Q: The target is an addiction module protein from Hymenobacter: MIYDTLTPDQLMGLTSEEIRAIIRKIGQRINQLHDQAQAILPTEEREKLSAEWRSIVQVRKTLYDRLYELGEDAFLAQAA

The starting nanobody, numbered sequentially, is: EVQLVESGGGLVQAGGSLRLSCVASGIPFFLFELAWYRQPPGNERDWVATIVDDGTYYADSVKGRFTVSRDNAKNTLYLQMNSLEPEDTATYYCWDEDREIWGQGTLVTVSS

Co-folded model of the target and the binder:
């Protein structure tokens, strides 16, 4: 649900600070999905976790590509 | 608790190569959003390279000379540095974006 797909207009409207915030939330969600995947789950539930994981990884890639397009200063600020 | 430990720094002549390692502990390495930064003597910390999932990103000053990669079996991030220049002299740090953790750093000195 959250961050399923970003349209080009939505992506272009984000500042580097907003992009970094979304990337951080995605990383937190990926860690949660990894922890949930350690449990024994019904097949349907496991498939839902896998689908979410694949989707948000793609969103993360798109956001990092956009962050790089904004310039190296955006990456420097990531660790400031 | 997650810790990052860099190694592989040293003294090398211009034109040489060096491979840095960053070993992560605590959780599976492929979940990390990791980067290399460097701090030249007396200067601010600069971004060098980032690896996340299968994506890699490089600062213009190192593109084509440095390669970031990882070995998930060893929980190790690598920075292969080729065609080194004196301007590459710095302490190199591994950074985990999600956990906001720095490693201790490893010094690279490139002599002319």
């Amino acid at each position: 649900m959250i961050y399923d797909t970003l349209t080009p207009d939505q992506l272009m409207g984000l500042t580097s600070e907003e992009i970094r915030a979304i990337i951080r939330k995605i990383g937190q969600r990926i860690n949660q999905l990894h922890d949930q995947a350690q449990a024994i789950l019904p097949t349907e539930e496991r498939e839902k976790l896998s689908a979410e994981w694949r989707s948000i990884v793609q969103v993360r890639k798109t956001l990092y590509d956009r962050l790089y397009e904004l310039g190296e200063d955006a990456f420097l600020a990531q660790a400031a | 608790e997650v810790q990052l430990v860099e190694s592989g720094g040293g003294l090398v002549q211009a034109g040489g190569s060096l491979r840095l390692s960053c070993v992560a502990s605590g959780i599976p390495f492929f979940l990390f959003e990791l980067a290399w930064y460097r701090q030249p003597p007396g200067n601010e910390r600069d971004w060098v390279a980032t690896i996340v999932d299968d994506g890699t990103y490089y600062a213009d000053s190192v593109k084509g000379r440095f390669t970031v990669s990882r070995d998930n079996a060893k929980n190790t991030l690598y920075l292969q540095m080729n065609s080194l220049e004196p301007e590459d002299t710095a302490t190199y740090y591994c950074w985990d974006e999600d956990r906001e953790i720095w490693g201790q750093g490893t010094l690279v000195t490139v002599s002319s």

A: Every structure and binding outcome here is a computed prediction, not a measurement.

Q: The first round swaps binder residues L31E/T50S/Y57R. L31 rests on target H34, T50 on Y64, and Y57 on Y64 and Y68 while hydrogen-bonding to D65. Does predicted affinity stay intact?

A: No, it drops sharply, and no reliable pose emerges. Losing nonpolar contact at three positions may be responsible.

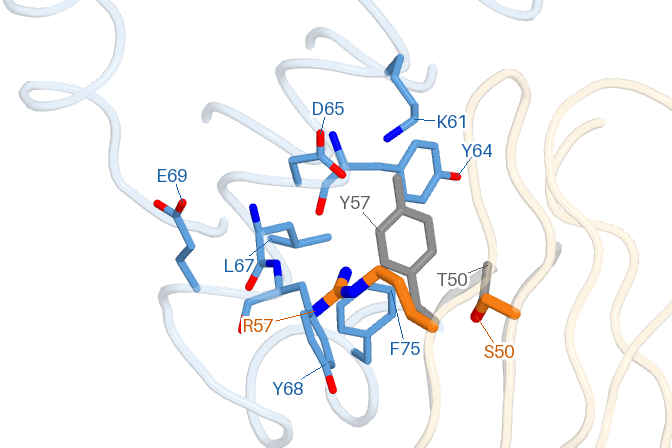
Y57R/T50S overlaid on the earlier pose near target Y64, D65 and Y68, with old side chains gray, new ones orange and target residues blue. Here and below, any dashes link polar atoms that lie close in one sampled model; the discussion ignores those that don't recur across predictions.

Q: In L31A/E33I/Y58R, L31 leaves target H34. E33 salt-bridges target R60 and hydrogen-bonds to Y64; Y58's backbone bonds to Y68. Is modelled binding less or more avid?

A: Less avid. A31 loses contact, I33 lies against R60 and Y64 without polar bonds, and R58 keeps the backbone bond. Binder E97 also loses its salt bridge to target R24, so several losses could contribute.

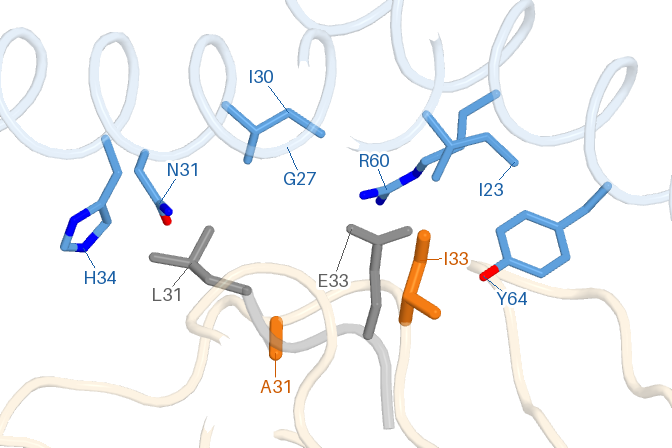
E33I/L31A near target H34, R60 and Y64.

Q: E33I/E97F/E100D replaces that same E33 and two glutamates paired with target R24. Can it out-bind the template?

A: No, it is predicted to fall short. F97 spreads over target R20, I23 and R24, I33 meets R60 and Y64, and D100 only grazes the surface. The added packing apparently cannot repay three lost salt bridges.

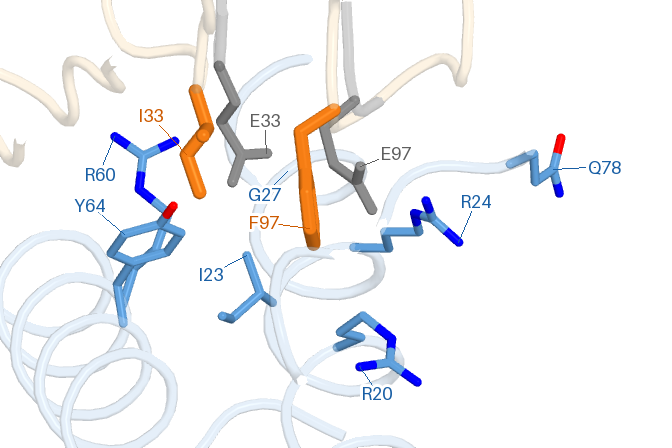
E97F/E33I near target R20, I23, R24, R60 and Y64.

Q: What does F30L/G55I/R99Q do? Binder F30 brushes target H34, R99 brushes N31, and G55 has no lasting contact.

A: Predicted binding weakens. L30 settles on H34 as binder L31 leaves it, I55 reaches target K61, and Q99 stays peripheral. These contacts don't explain the decline.

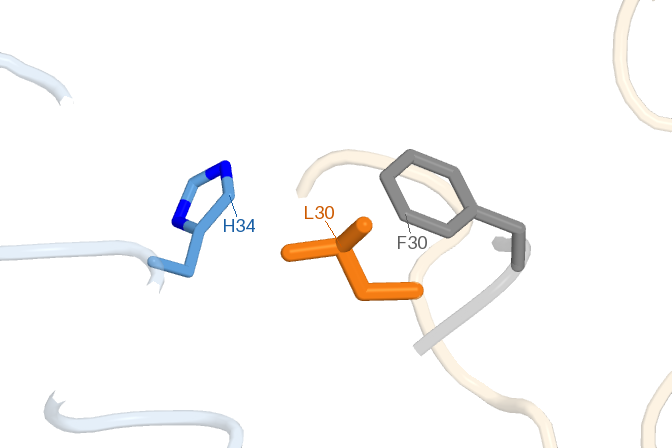
F30L beside target H34.

Q: In F32N/G55S/D98E, only D98 starts with a steady contact, against target G27. Is affinity lost or gained?

A: The prediction is a gain, making this the template. E98 hydrogen-bonds to target N31, S55 skims K61, and N32 has no steady partner. Glutamate's longer reach may help, though no swap is isolated.

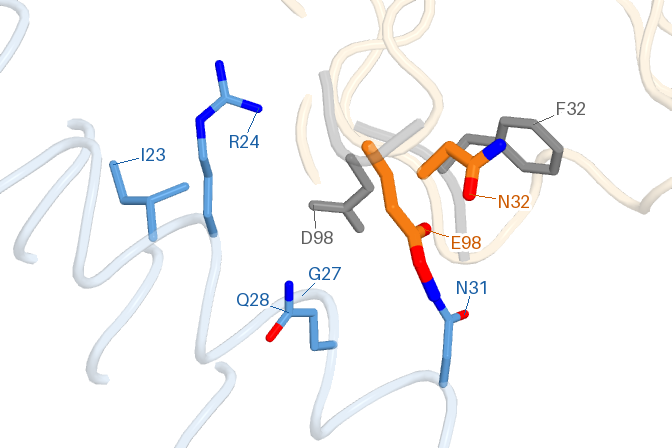
D98E/F32N near target G27 and N31.

Q: Next is L31Y/Y57Q/E98D. Binder L31 now lacks a steady partner, Y57 touches target Y64, D65, Y68 and F75, and E98 bonds to N31. What is predicted for engagement?

A: Probably much weaker engagement, without a dependable pose. Glutamine can hydrogen-bond but lacks tyrosine's broad ring, one plausible cause.

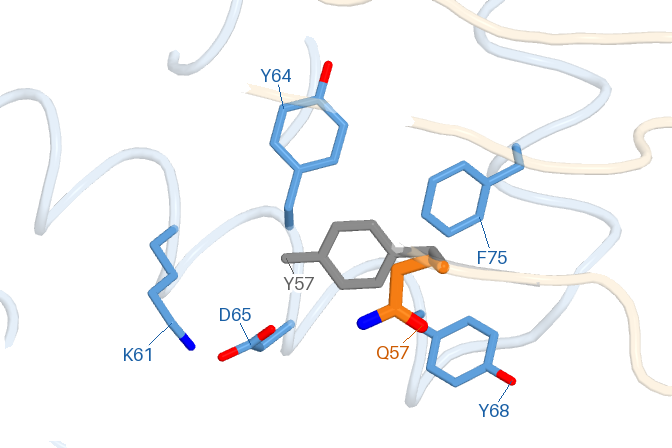
Y57Q overlaid on the earlier pose near target Y64, D65 and Y68.

Q: T50A/Y57L alters two binder residues touching target F75, with Y57 also covering Y64 and Y68. Is affinity preserved?

A: No, predicted affinity falls steeply, and placement is uncertain. Leucine is hydrophobic but cannot bond to target D65, suggesting that hydrophobicity alone is insufficient.

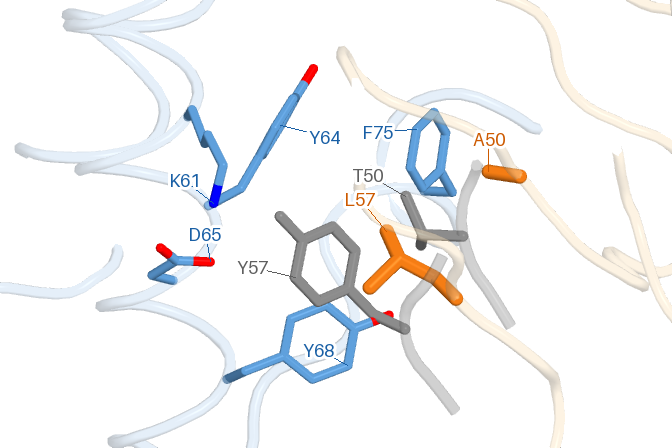
Y57L/T50A near target Y64, Y68 and F75.

Q: Y57V/Y58H/E98Q changes that same tyrosine, its neighbor whose backbone bonds to target Y68, and the partner of target N31. Less or more avid?

A: Far less avid in the model, which finds no trustworthy pose. Valine is probably too short to span the target's aromatic patch, though the other swaps may contribute.

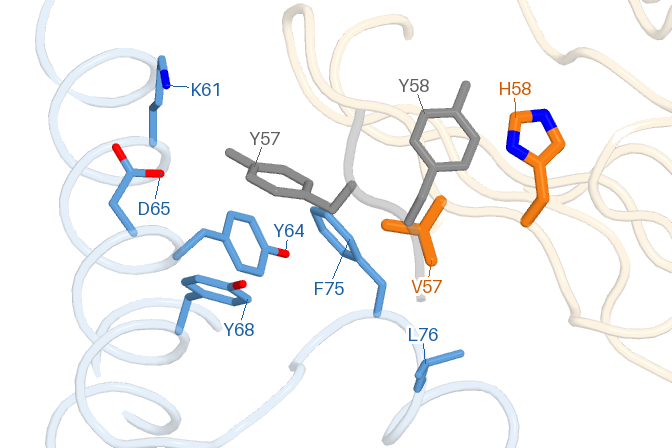
Y57V/Y58H near target Y64, D65 and Y68.

Q: Binder D53 salt-bridges target R60, while S55 skims K61. Can D53S/S55D outdo the template?

A: No, predicted binding is weaker. D55 gains a salt bridge to K61, while S53 hardly reaches R60. The relocated charge seems an unequal trade.

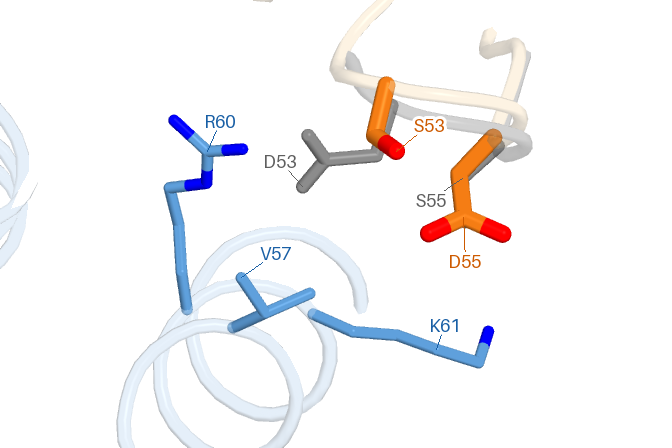
D53S/S55D near target R60 and K61.

Q: What follows from V52Y/Y57L/E97W? Binder V52 nestles against target R60 and Y64, Y57 covers the aromatic patch, and E97 pairs with R24 and touches Q78.

A: Computed binding becomes much weaker, with no settled pose. Losing Y57 again is suspect, but either new aromatic could also crowd the interface.

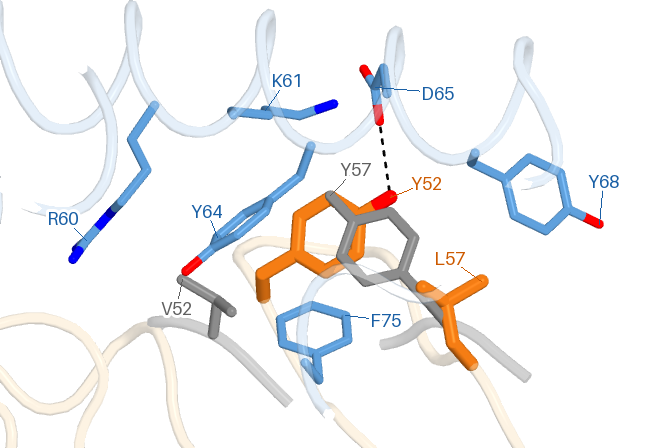
Y57L/V52Y near target R60, Y64 and Y68.

Q: V52Y/E100Q changes the valine against target R60 and Y64, plus a glutamate that now just grazes R24. Loss or gain?

A: A large predicted loss, again without a credible pose. Binder Y57 is intact and E100 was marginal, which points toward tyrosine being too bulky at 52.

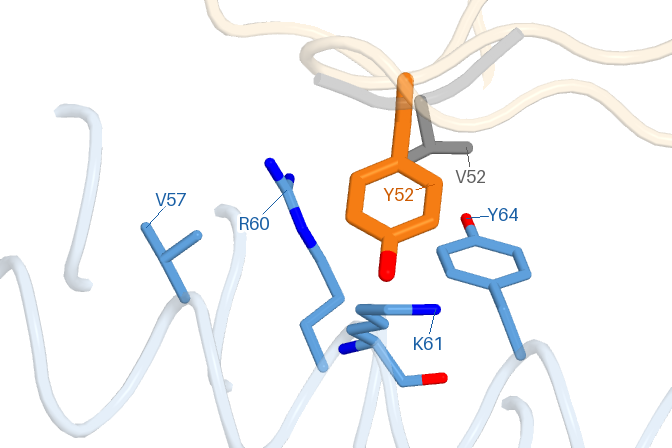
V52Y near target R60, K61 and Y64.

Q: V52Y/E97F replaces that valine and the glutamate paired with target R24. How does engagement change?

A: It probably weakens greatly; the pose is unresolved. An earlier design containing E97F still docked, so V52Y is the likelier cause.

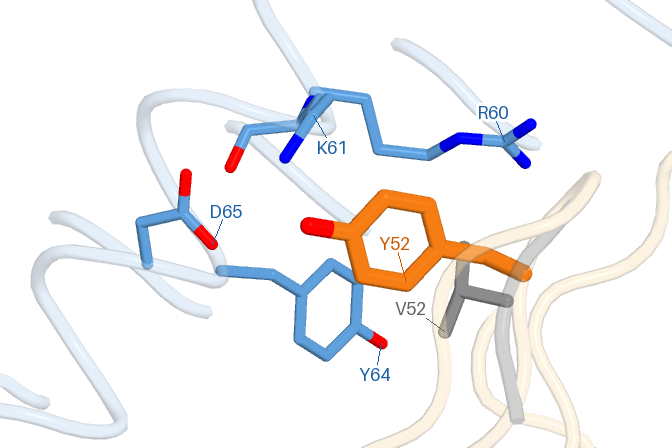
V52Y near target R60, Y64 and D65.

Q: L31Y/Y57N/Y58F changes the unengaged leucine, the tyrosine bonded to target D65, and the one whose backbone bonds to Y68. Does affinity hold?

A: No, it is predicted to plunge, with no convincing pose. Phenylalanine could retain the backbone bond, so suspicion falls more on Y57N or L31Y.

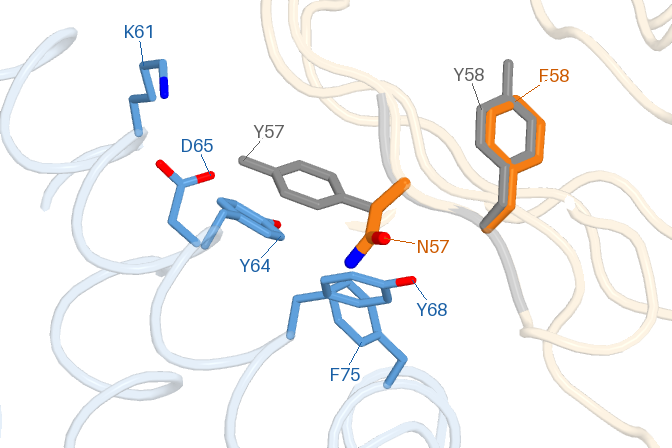
Y57N/Y58F overlaid on the earlier pose near target Y64, D65 and Y68.

Q: E33F/D53G removes two salt bridges to target R60, and E33's hydrogen bond to Y64. Less or more avid?

A: Much less avid, by prediction. F33 lies against target I23 and Y64, and G53 scarcely meets R60. Binder T50 and Y57 leave target F75, and E98 loses its bond to N31, suggesting the ring displaces its neighbors.

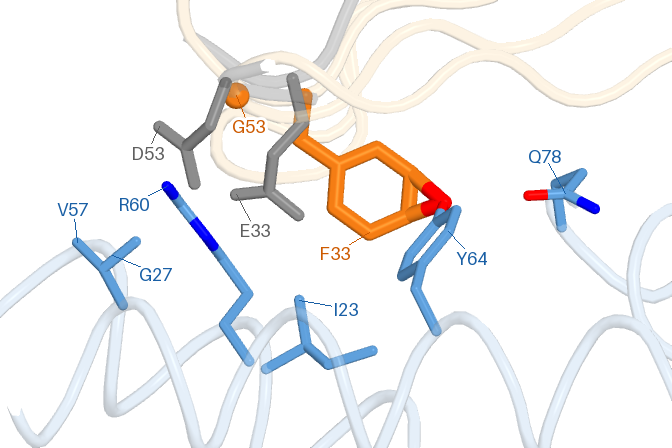
E33F/D53G near target I23, R60 and Y64.

Q: E33I/E97F/E100D returns on the current template, where E33 bonds to target R60 and Y64, E97 pairs with R24, and E100 grazes it. Can it bind better?

A: No, the model puts it behind. I33 contacts R60 and Y64, F97 covers target R20, I23 and R24, and D100 remains marginal. Nonpolar contact again seems a poor substitute for polar bonds.

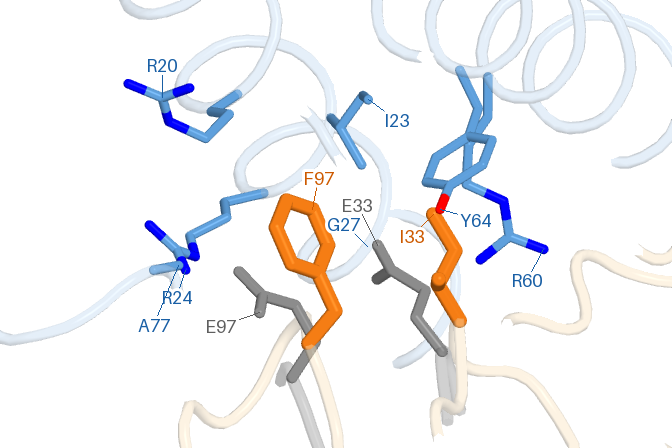
E33I/E97F near target R20, R24, R60 and Y64.

Q: What about F30G/E33S/D53G? Binder F30 now rests on target H34, both acids pair with R60, and E33 also bonds to Y64.

A: Predicted binding strengthens, and this becomes the template. S33 keeps the hydrogen bond to Y64, G30 brushes target N31, and G53 is out of contact. Binder L31's backbone bonds to target N31 and R60, and binder N32 also bonds to N31. Smaller residues may let CDR1 settle closer. Those two salt bridges are evidently dispensable here, and D53G alone seems unlikely to explain the E33F/D53G result.

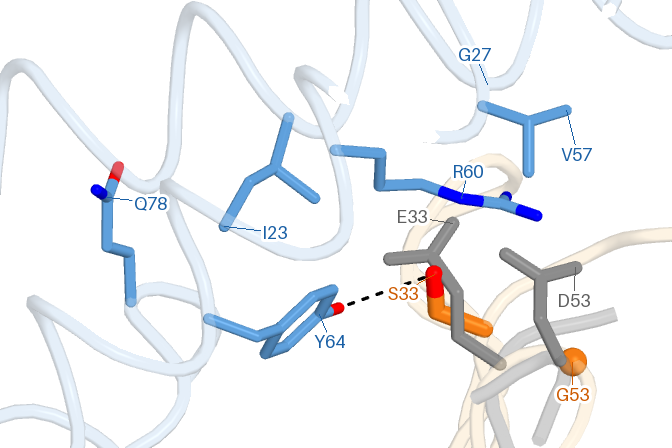
E33S/D53G near target R60 and Y64.

Q: In F29L/R99N, neither original binder residue steadily touches the target. Is affinity lost or gained?

A: It is predicted to rise, so both swaps stay. Neither new residue makes steady contact, but framework R45 reaches target A77, and W102 bonds to target Q78's backbone, while binder Y37 loses some packing. Any benefit is presumably indirect.

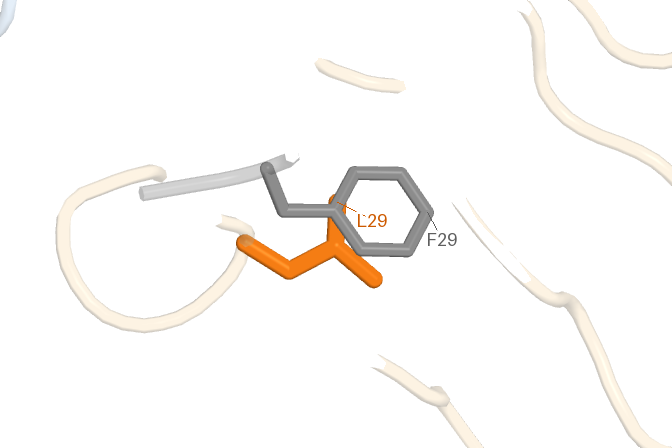
F29L, with no target residue close enough to draw.

Q: Which design is best overall?

A: That one, predicted to bind far better than the start, with a confidently modelled interface. It carries F29L/F30G/F32N/E33S/D53G/G55S/D98E/R99N.

Its sequence is: EVQLVESGGGLVQAGGSLRLSCVASGIPLGLNSLAWYRQPPGNERDWVATIVGDSTYYADSVKGRFTVSRDNAKNTLYLQMNSLEPEDTATYYCWDEENEIWGQGTLVTVSS

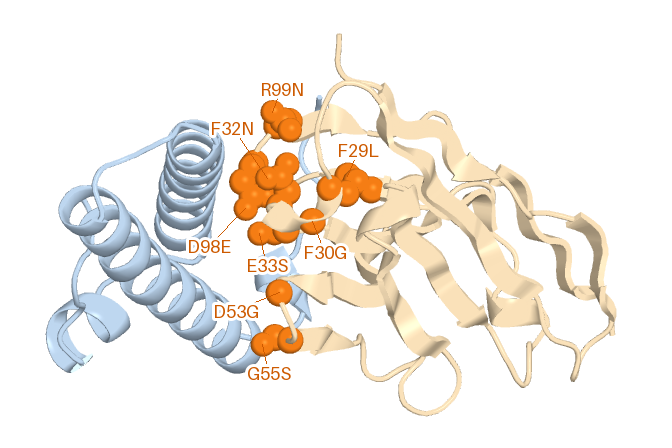
The final complex, with target pale blue, binder pale orange and changed side chains as orange spheres.

Q: What does this target want from a binder?

A: The predictions favor tyrosine at binder 57, covering target Y64 and Y68 and bonding to D65, beside compact T50 and V52. Binder W47 covers target Y68, E72 and F75, while Y37, R45 and W102 hold the target's C-terminal loop.

In CDR1, they favor leucine at 31 against target I30, H34 and W53, asparagine at 32 bonding to N31, and a small hydrogen-bonding residue at 33 facing Y64. In CDR3, they favor acids: E97 pairs with target R20 and R24, E98 with R60, and E100 with R24.

They argue against replacing Y57, putting tyrosine at 52, placing bulky hydrophobes at 33, or making 97 aromatic. Every swap came with others, so these preferences remain inferences.